Editing a nanobody against a nucleotidyltransferase domain

The target is a nucleotidyltransferase domain-containing protein from Eubacteriales, and the sequence here may be just one domain of it. The site combines strand residues with neighbouring loops and helices, and is rich in aromatic side chains.

Target sequence: MEFDEVILLEKIIEYIKQKYNPLSIILYGSYANGTNNLNSDFDALVISYDHEQFHDTSFVNDIQLDVFVYPASYFDGEFDCNNLY

Starting nanobody: QVQLVETGGGLVQPGGSLRLSCAASGFTFSKRNMGWARQVPGKGLEWVSYIYTDGNAYYQDSVKGRFTISRDNAKSTVYLQMNSLKPEDTAVYYCATVLPLSPGRLFLLSWGQGTQVTVSS

A model of the two together, with the target as the first chain:
Amino acid sequence: MEFDEVILLEKIIEYIKQKYNPLSIILYGSYANGTNNLNSDFDALVISYDHEQFHDTSFVNDIQLDVFVYPASYFDGEFDCNNLY
Amino acid sequence: QVQLVETGGGLVQPGGSLRLSCAASGFTFSKRNMGWARQVPGKGLEWVSYIYTDGNAYYQDSVKGRFTISRDNAKSTVYLQMNSLKPEDTAVYYCATVLPLSPGRLFLLSWGQGTQVTVSS
Repeated sequence: MEFDEVILLEKIIEYIKQKYNPLSIILYGSYANGTNNLNSDFDALVISYDHEQFHDTSFVNDIQLDVFVYPASYFDGEFDCNNLY
Repeated sequence: QVQLVETGGGLVQPGGSLRLSCAASGFTFSKRNMGWARQVPGKGLEWVSYIYTDGNAYYQDSVKGRFTISRDNAKSTVYLQMNSLKPEDTAVYYCATVLPLSPGRLFLLSWGQGTQVTVSS
């Protein structure tokens, strides 16, 4: 059970790395606080070196993504995850 | 350097209207999502509305149908038309650059100094 979740997360992270060239991947929602189940979306904020803003709702290994991608140029060199509202 | 300047606040009676304006500079306005948040006395900051670069707009349930966000990319300005104002709308209103997230979540990246809106008899 724990092993299967690790493999699932690794597949999702590899997909994000290959597609978005991320500077940072910030998890939130159920996967960030460990309350995820088989029906949970994978929620993340992806800060990309070179990708335009995009909302990725694809499936990866039967998990629905809910991934928001933003270019690093939107940030002025600082990021504070406590500014989520 | 990002600068956001809110104007248009004031004192208004319940049922009245105000129009807030936010003049933006120091970034490519047409490429940034924009929004409004408010600080209600004695409570934390809450998002009010946001508008994508293409003009699609979203609203907190408590203001939906009463408030309208808009943007004018030629003037680098975002607006909030507030109608049917209620005492619970009393707050400092901030214009911000934002990152919309789901479900109904919003990162605030930069914001101005705010403009006071007071709804009272």

Numbering runs sequentially along each chain, without an antibody scheme. All structures and effects on binding here come from computation, not laboratory measurement.

The nanobody initially engages mostly through its CDR3 loop, which lies against target Y28, F68, Y70 and the stretch from F75 to Y85. Its CDR1 loop reaches target Q53 and Y74. Each round edits the parent sequence, the best design so far.

Round 1. How does L101A/F107L/L108Y affect affinity for the target? Prediction: affinity decreases. In the parent's CDR3, L101 rests against target Y28, L45 and F68, F107 against target L45, F79, C81, N83 and L84, and L108 against target Y85. The variant has no reliable placement. Shrinking two hydrophobic side chains plausibly leaves gaps, though no edit can be singled out.

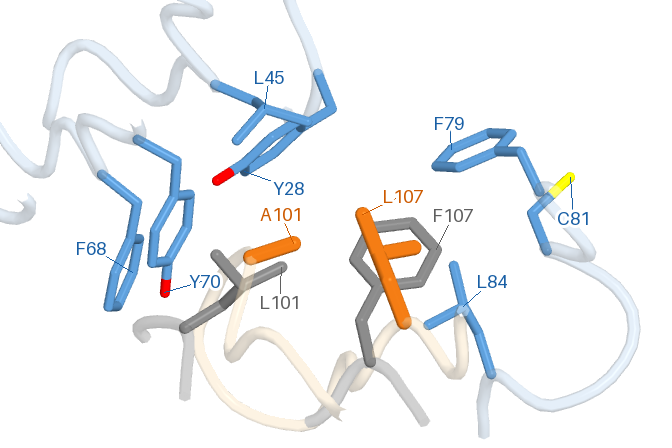
F107L and L101A near target Y28, L45, F68 and F79, with old side chains gray, new ones orange and target residues blue. In every panel, a dashed line is a polar contact in that particular model; the text goes by what most predictions agree on, which may be fewer bonds.

Round 2. Is the interaction likely to be reinforced by P100Y/S102H/R105M? Prediction: no, likely undermined. Binder P100 hydrogen-bonds through its backbone to target Y70, S102 bonds to target Y28 and D66, and R105 only grazes the surface. The resulting complex is uncertain. Bulkier residues at 100 and 102 may disturb those bonds.

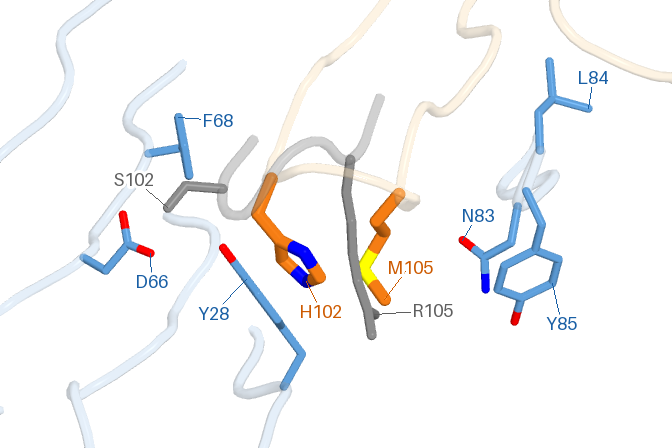
S102H and R105M beside target Y28, D66, F68 and Y85.

Round 3. Is T53L/R105K/L106F enhancing, neutral or detrimental for affinity? Prediction: detrimental. Binder T53, in CDR2, and R105 make only glancing contact, while L106 pairs backbone to backbone with target Y85. Phenylalanine could in principle keep that pairing, so the contacts do not explain why no dependable pose emerges.

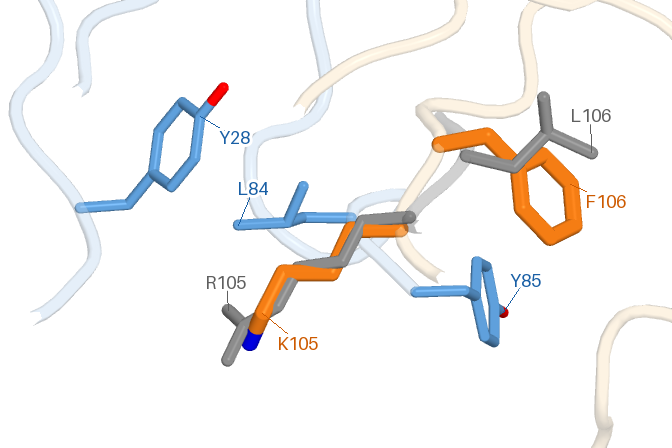
L106F and R105K near target Y28, L84 and Y85.

Round 4. Should P100W/L101F/L109M be considered a downgrade from the parent sequence? Prediction: yes, a downgrade. These CDR3 positions meet target Y70, F68 and F75, respectively. The replacements are hydrophobic, yet the variant finds no convincing fit, suggesting that shape matters as well as oiliness.

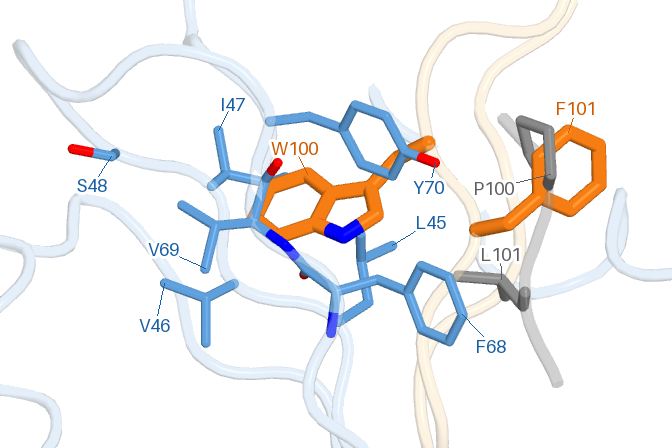
L101F and P100W, laid onto the parent's pose, near target L45, F68 and Y70.

Round 5. What does T53I/L109R do to affinity? Prediction: affinity decreases. Binder T53 merely brushes target Q53, but L109 leans on target F75. The variant's position is unresolved. Putting a charge against that nonpolar ring may be costly, although T53I could also contribute.

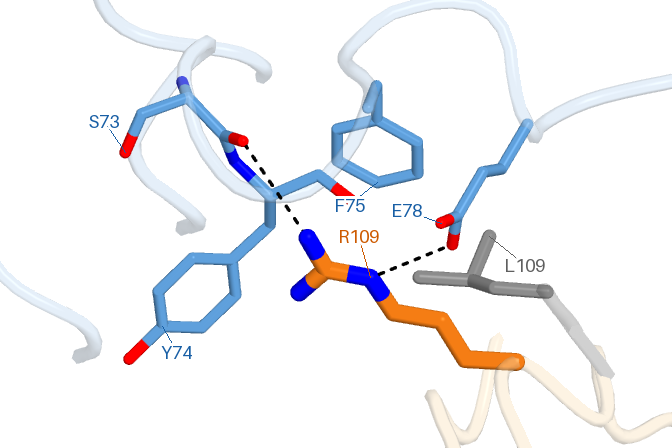
L109R beside target Y74, F75 and E78.

Round 6. Is P100V/L108F likely to strengthen the interaction? Prediction: no, it likely weakens it. Besides P100's bond to target Y70, the parent has L108 pairing with the backbone of target N83 and touching Y85. Neither contact can be confirmed in the variant. Side chains may disturb backbone bonds by changing how a loop sits.

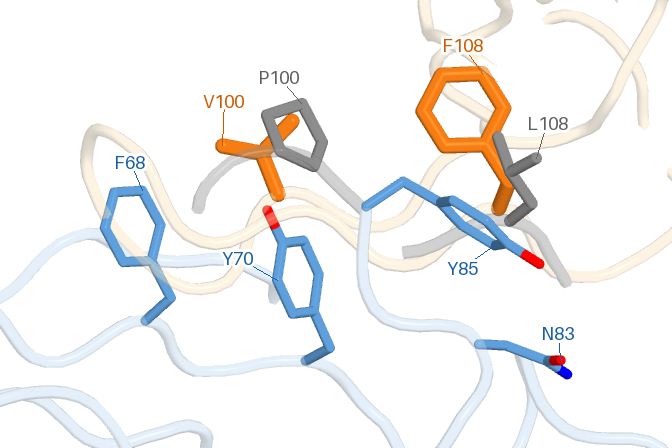
L108F and P100V, overlaid on the parent's pose, with target Y70, N83 and Y85.

Round 7. How should we classify L99T/P100W: enhancing, neutral or detrimental? Prediction: detrimental. Binder L99 nestles against target Y70 and F75, and the variant cannot be placed with confidence. Threonine offers those rings less nonpolar surface, while tryptophan removes proline's backbone restraint, so either could be responsible.

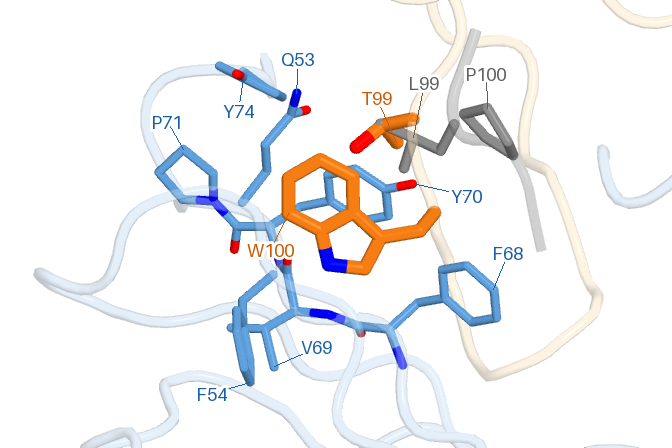
L99T and P100W, superimposed on the parent's pose, near target F68, Y70 and Y74.

Round 8. Is S102D a step down from the parent sequence? Prediction: yes, a step down. The binder's serine hydrogen-bonds to target D66 and, through its backbone, to Y28, while touching F68. This edit alone leaves the pose in doubt. Aspartate probably replaces a hydrogen-bond donor with a charge that repels D66.

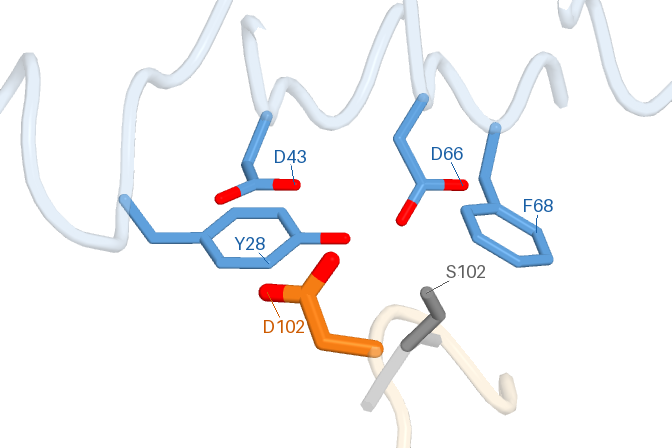
S102D, laid onto the parent's pose, among target Y28, D43, D66 and F68.

Round 9. How does affinity respond to R32E? Prediction: it decreases. In CDR1, R32 lies along target Y74 and hydrogen-bonds to its backbone. With glutamate, no trustworthy complex forms. The shorter, negative side chain presumably cannot reproduce arginine's reach or donate its bond.

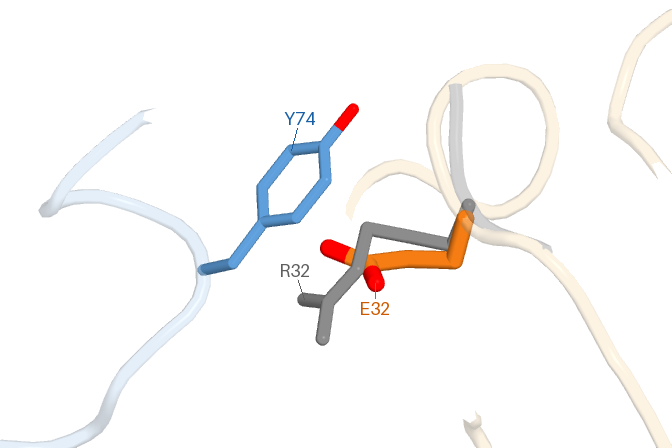
R32E, overlaid on the parent's pose, next to target Y74.

Round 10. Is T53K/P100L likely to reinforce the interaction? Prediction: no, it likely undermines it. Binder T53 has little contact to lose, whereas P100 holds target Y70, and the variant's placement is again unreliable. Proline may brace the loop for that bond, but it is never replaced on its own.

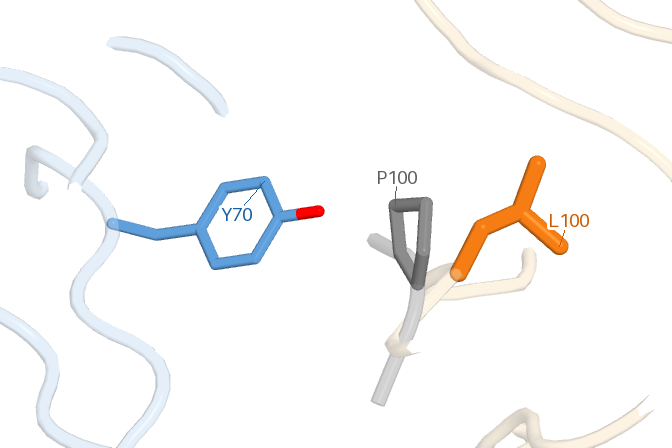
P100L beside target Y70.

Round 11. Does S102Y/L106M/F107V count as enhancing, neutral or detrimental? Prediction: detrimental. The parent's contacts with target D66, Y85 and the patch around F79 give way to an uncertain arrangement. Tyrosine may crowd the serine's space, and valine may underfill the space left by the binder's phenylalanine.

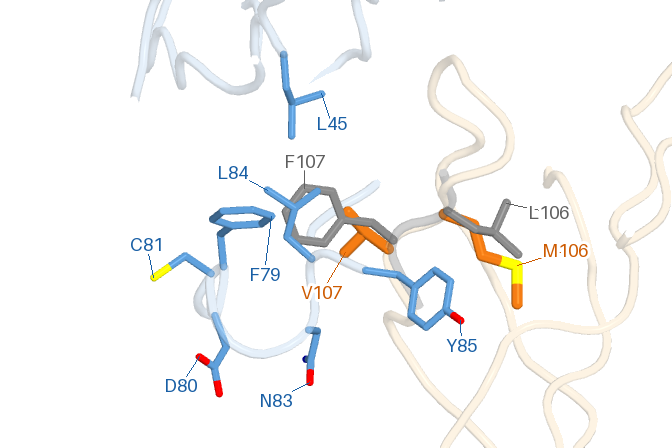
F107V and L106M near target L45, F79, L84 and Y85.

Round 12. Would L108F be a downgrade from the parent sequence? Prediction: yes, a downgrade. This isolates one edit from round 6, and it is enough to unsettle the modelled complex. A rigid ring may fit against target Y85 less readily than leucine, straining the backbone pairing with target N83.

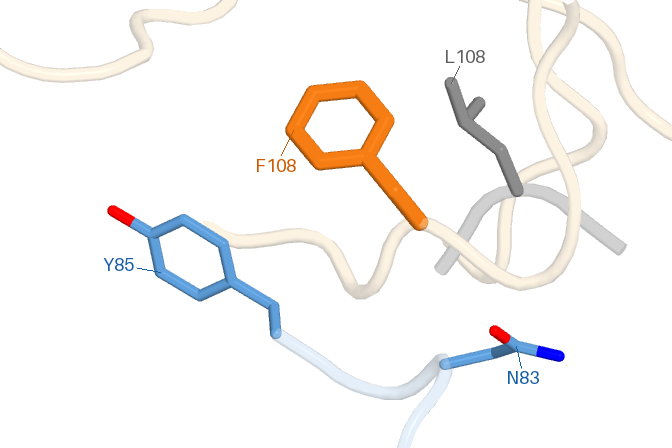
L108F alongside target N83 and Y85.

Round 13. What is the effect of P100S/L108V on affinity? Prediction: affinity decreases. Compact replacements at the positions bonding to target Y70 and N83 also yield no credible pose. Excess bulk is therefore unlikely to be the whole story, and proline's stiffness or leucine's particular shape may matter. The starting nanobody remains the parent sequence.

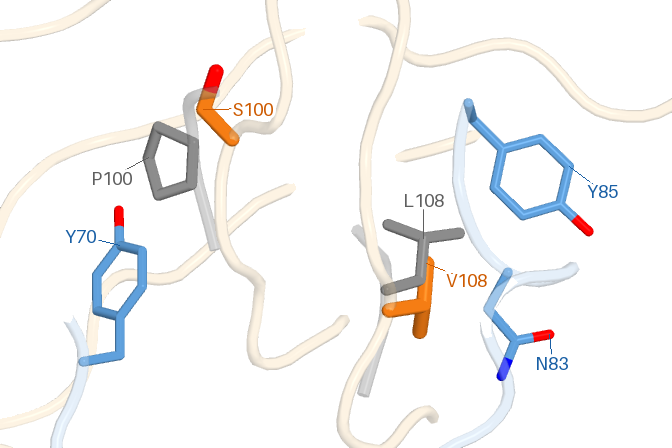
L108V and P100S, superimposed on the parent's pose, near target Y70, N83 and Y85.

Round 14. Is the interaction likely to be reinforced by F107Y? Prediction: yes, likely reinforced. The binder's ring keeps target F79, N83 and L84, trades target L45 and C81 for F75 and D80, and gains a hydrogen bond to the D80 backbone. Tyrosine seems to preserve the bulk that leucine and valine lack while adding a hydroxyl to anchor it. The edit enters the parent sequence.

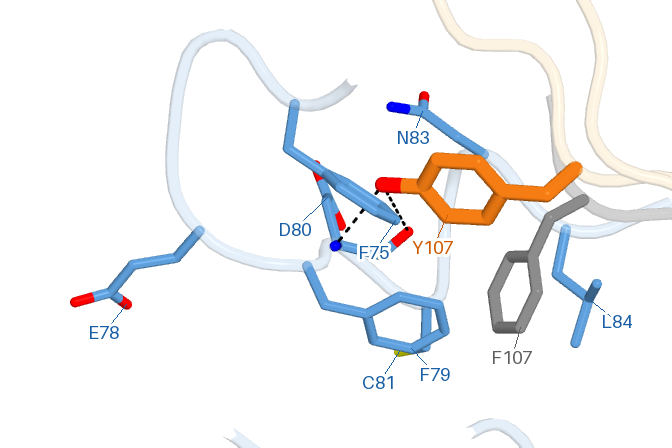
F107Y among target F75, F79, D80, N83 and L84.

Round 15. Is T53S/P103Y/R105K enhancing, neutral or detrimental? Prediction: enhancing. Binder P103 has no consistent contact, whereas Y103 settles against target Y28 and D43 and hydrogen-bonds to D43. Neighbouring S102 gains packing and another bond with Y28. Binder S53 still skims target Q53, and K105 touches target L84 as arginine does in the parent.

The new tyrosine is the most plausible contributor, offering a ring to an aromatic neighbour and a donor to an acid, but it is not tested alone. All three edits carry forward. R105K also appears in round 3, so an edit cannot be judged simply by its group's result.

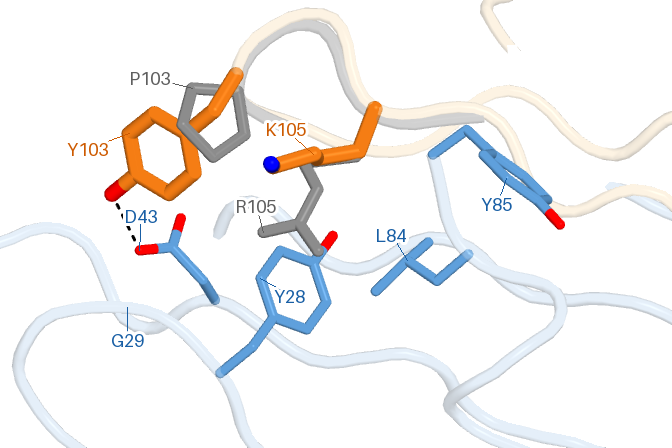
P103Y and R105K near target Y28, G29, D43 and L84.

Round 16. Should Y52V/G104R be considered a downgrade from the parent sequence? Prediction: no, an upgrade. In CDR2, Y52 has no lasting contact and V52 only just reaches target Q53. Binder position 104 grazes target Y85 both before and after. These contacts do not explain the gain, and both edits are kept.

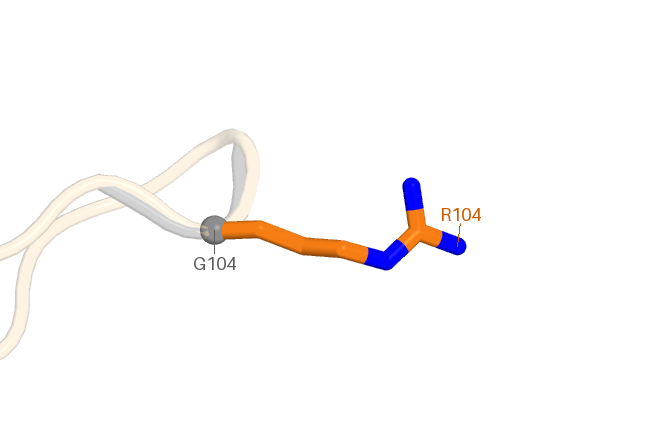
G104R, with no target residue close enough to be drawn.

The best design overall carries Y52V/T53S/P103Y/G104R/R105K/F107Y. It is predicted to be far better than the start, though confidence in its interface is only moderate. In this complex, binder S53 also hydrogen-bonds to target Q53.

Final nanobody: QVQLVETGGGLVQPGGSLRLSCAASGFTFSKRNMGWARQVPGKGLEWVSYIVSDGNAYYQDSVKGRFTISRDNAKSTVYLQMNSLKPEDTAVYYCATVLPLSYRKLYLLSWGQGTQVTVSS

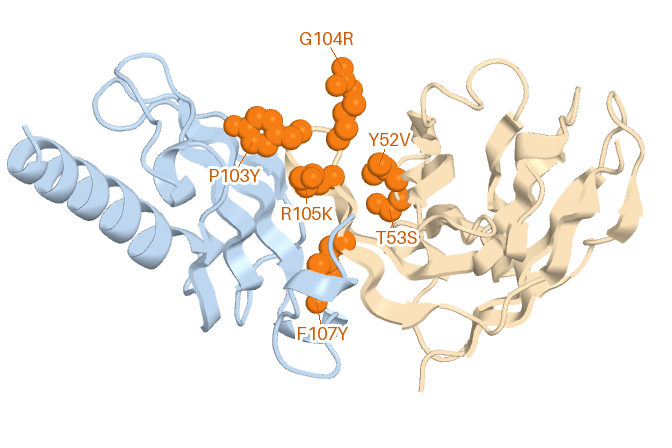
The final complex, with the target pale blue, the binder pale orange and side chains that differ from the start as orange spheres.

What does this target want from a binder? The predictions favor a CDR3 that combines fitted hydrophobic side chains with well-placed hydrogen bonds. Binder L99, L101 and L109 cover the nonpolar surface around target F68, Y70 and F75, while P100 bonds to Y70. Binder L106 and L108 pair with the backbone of target Y85 and N83, with leucine preferred to phenylalanine at 108.

They also favor tyrosine at binder 107, reaching the backbone of target D80, and probably at 103, between target Y28 and D43. Binder 102 suits a small, neutral donor facing target D66, and 32 suits arginine against target Y74. The clearest things to avoid are acidic residues at 32 or 102 and phenylalanine at 108. Replacing P100 or shrinking the side chains at 99, 101 or 107 also looks unfavorable, though that evidence comes only from combined edits.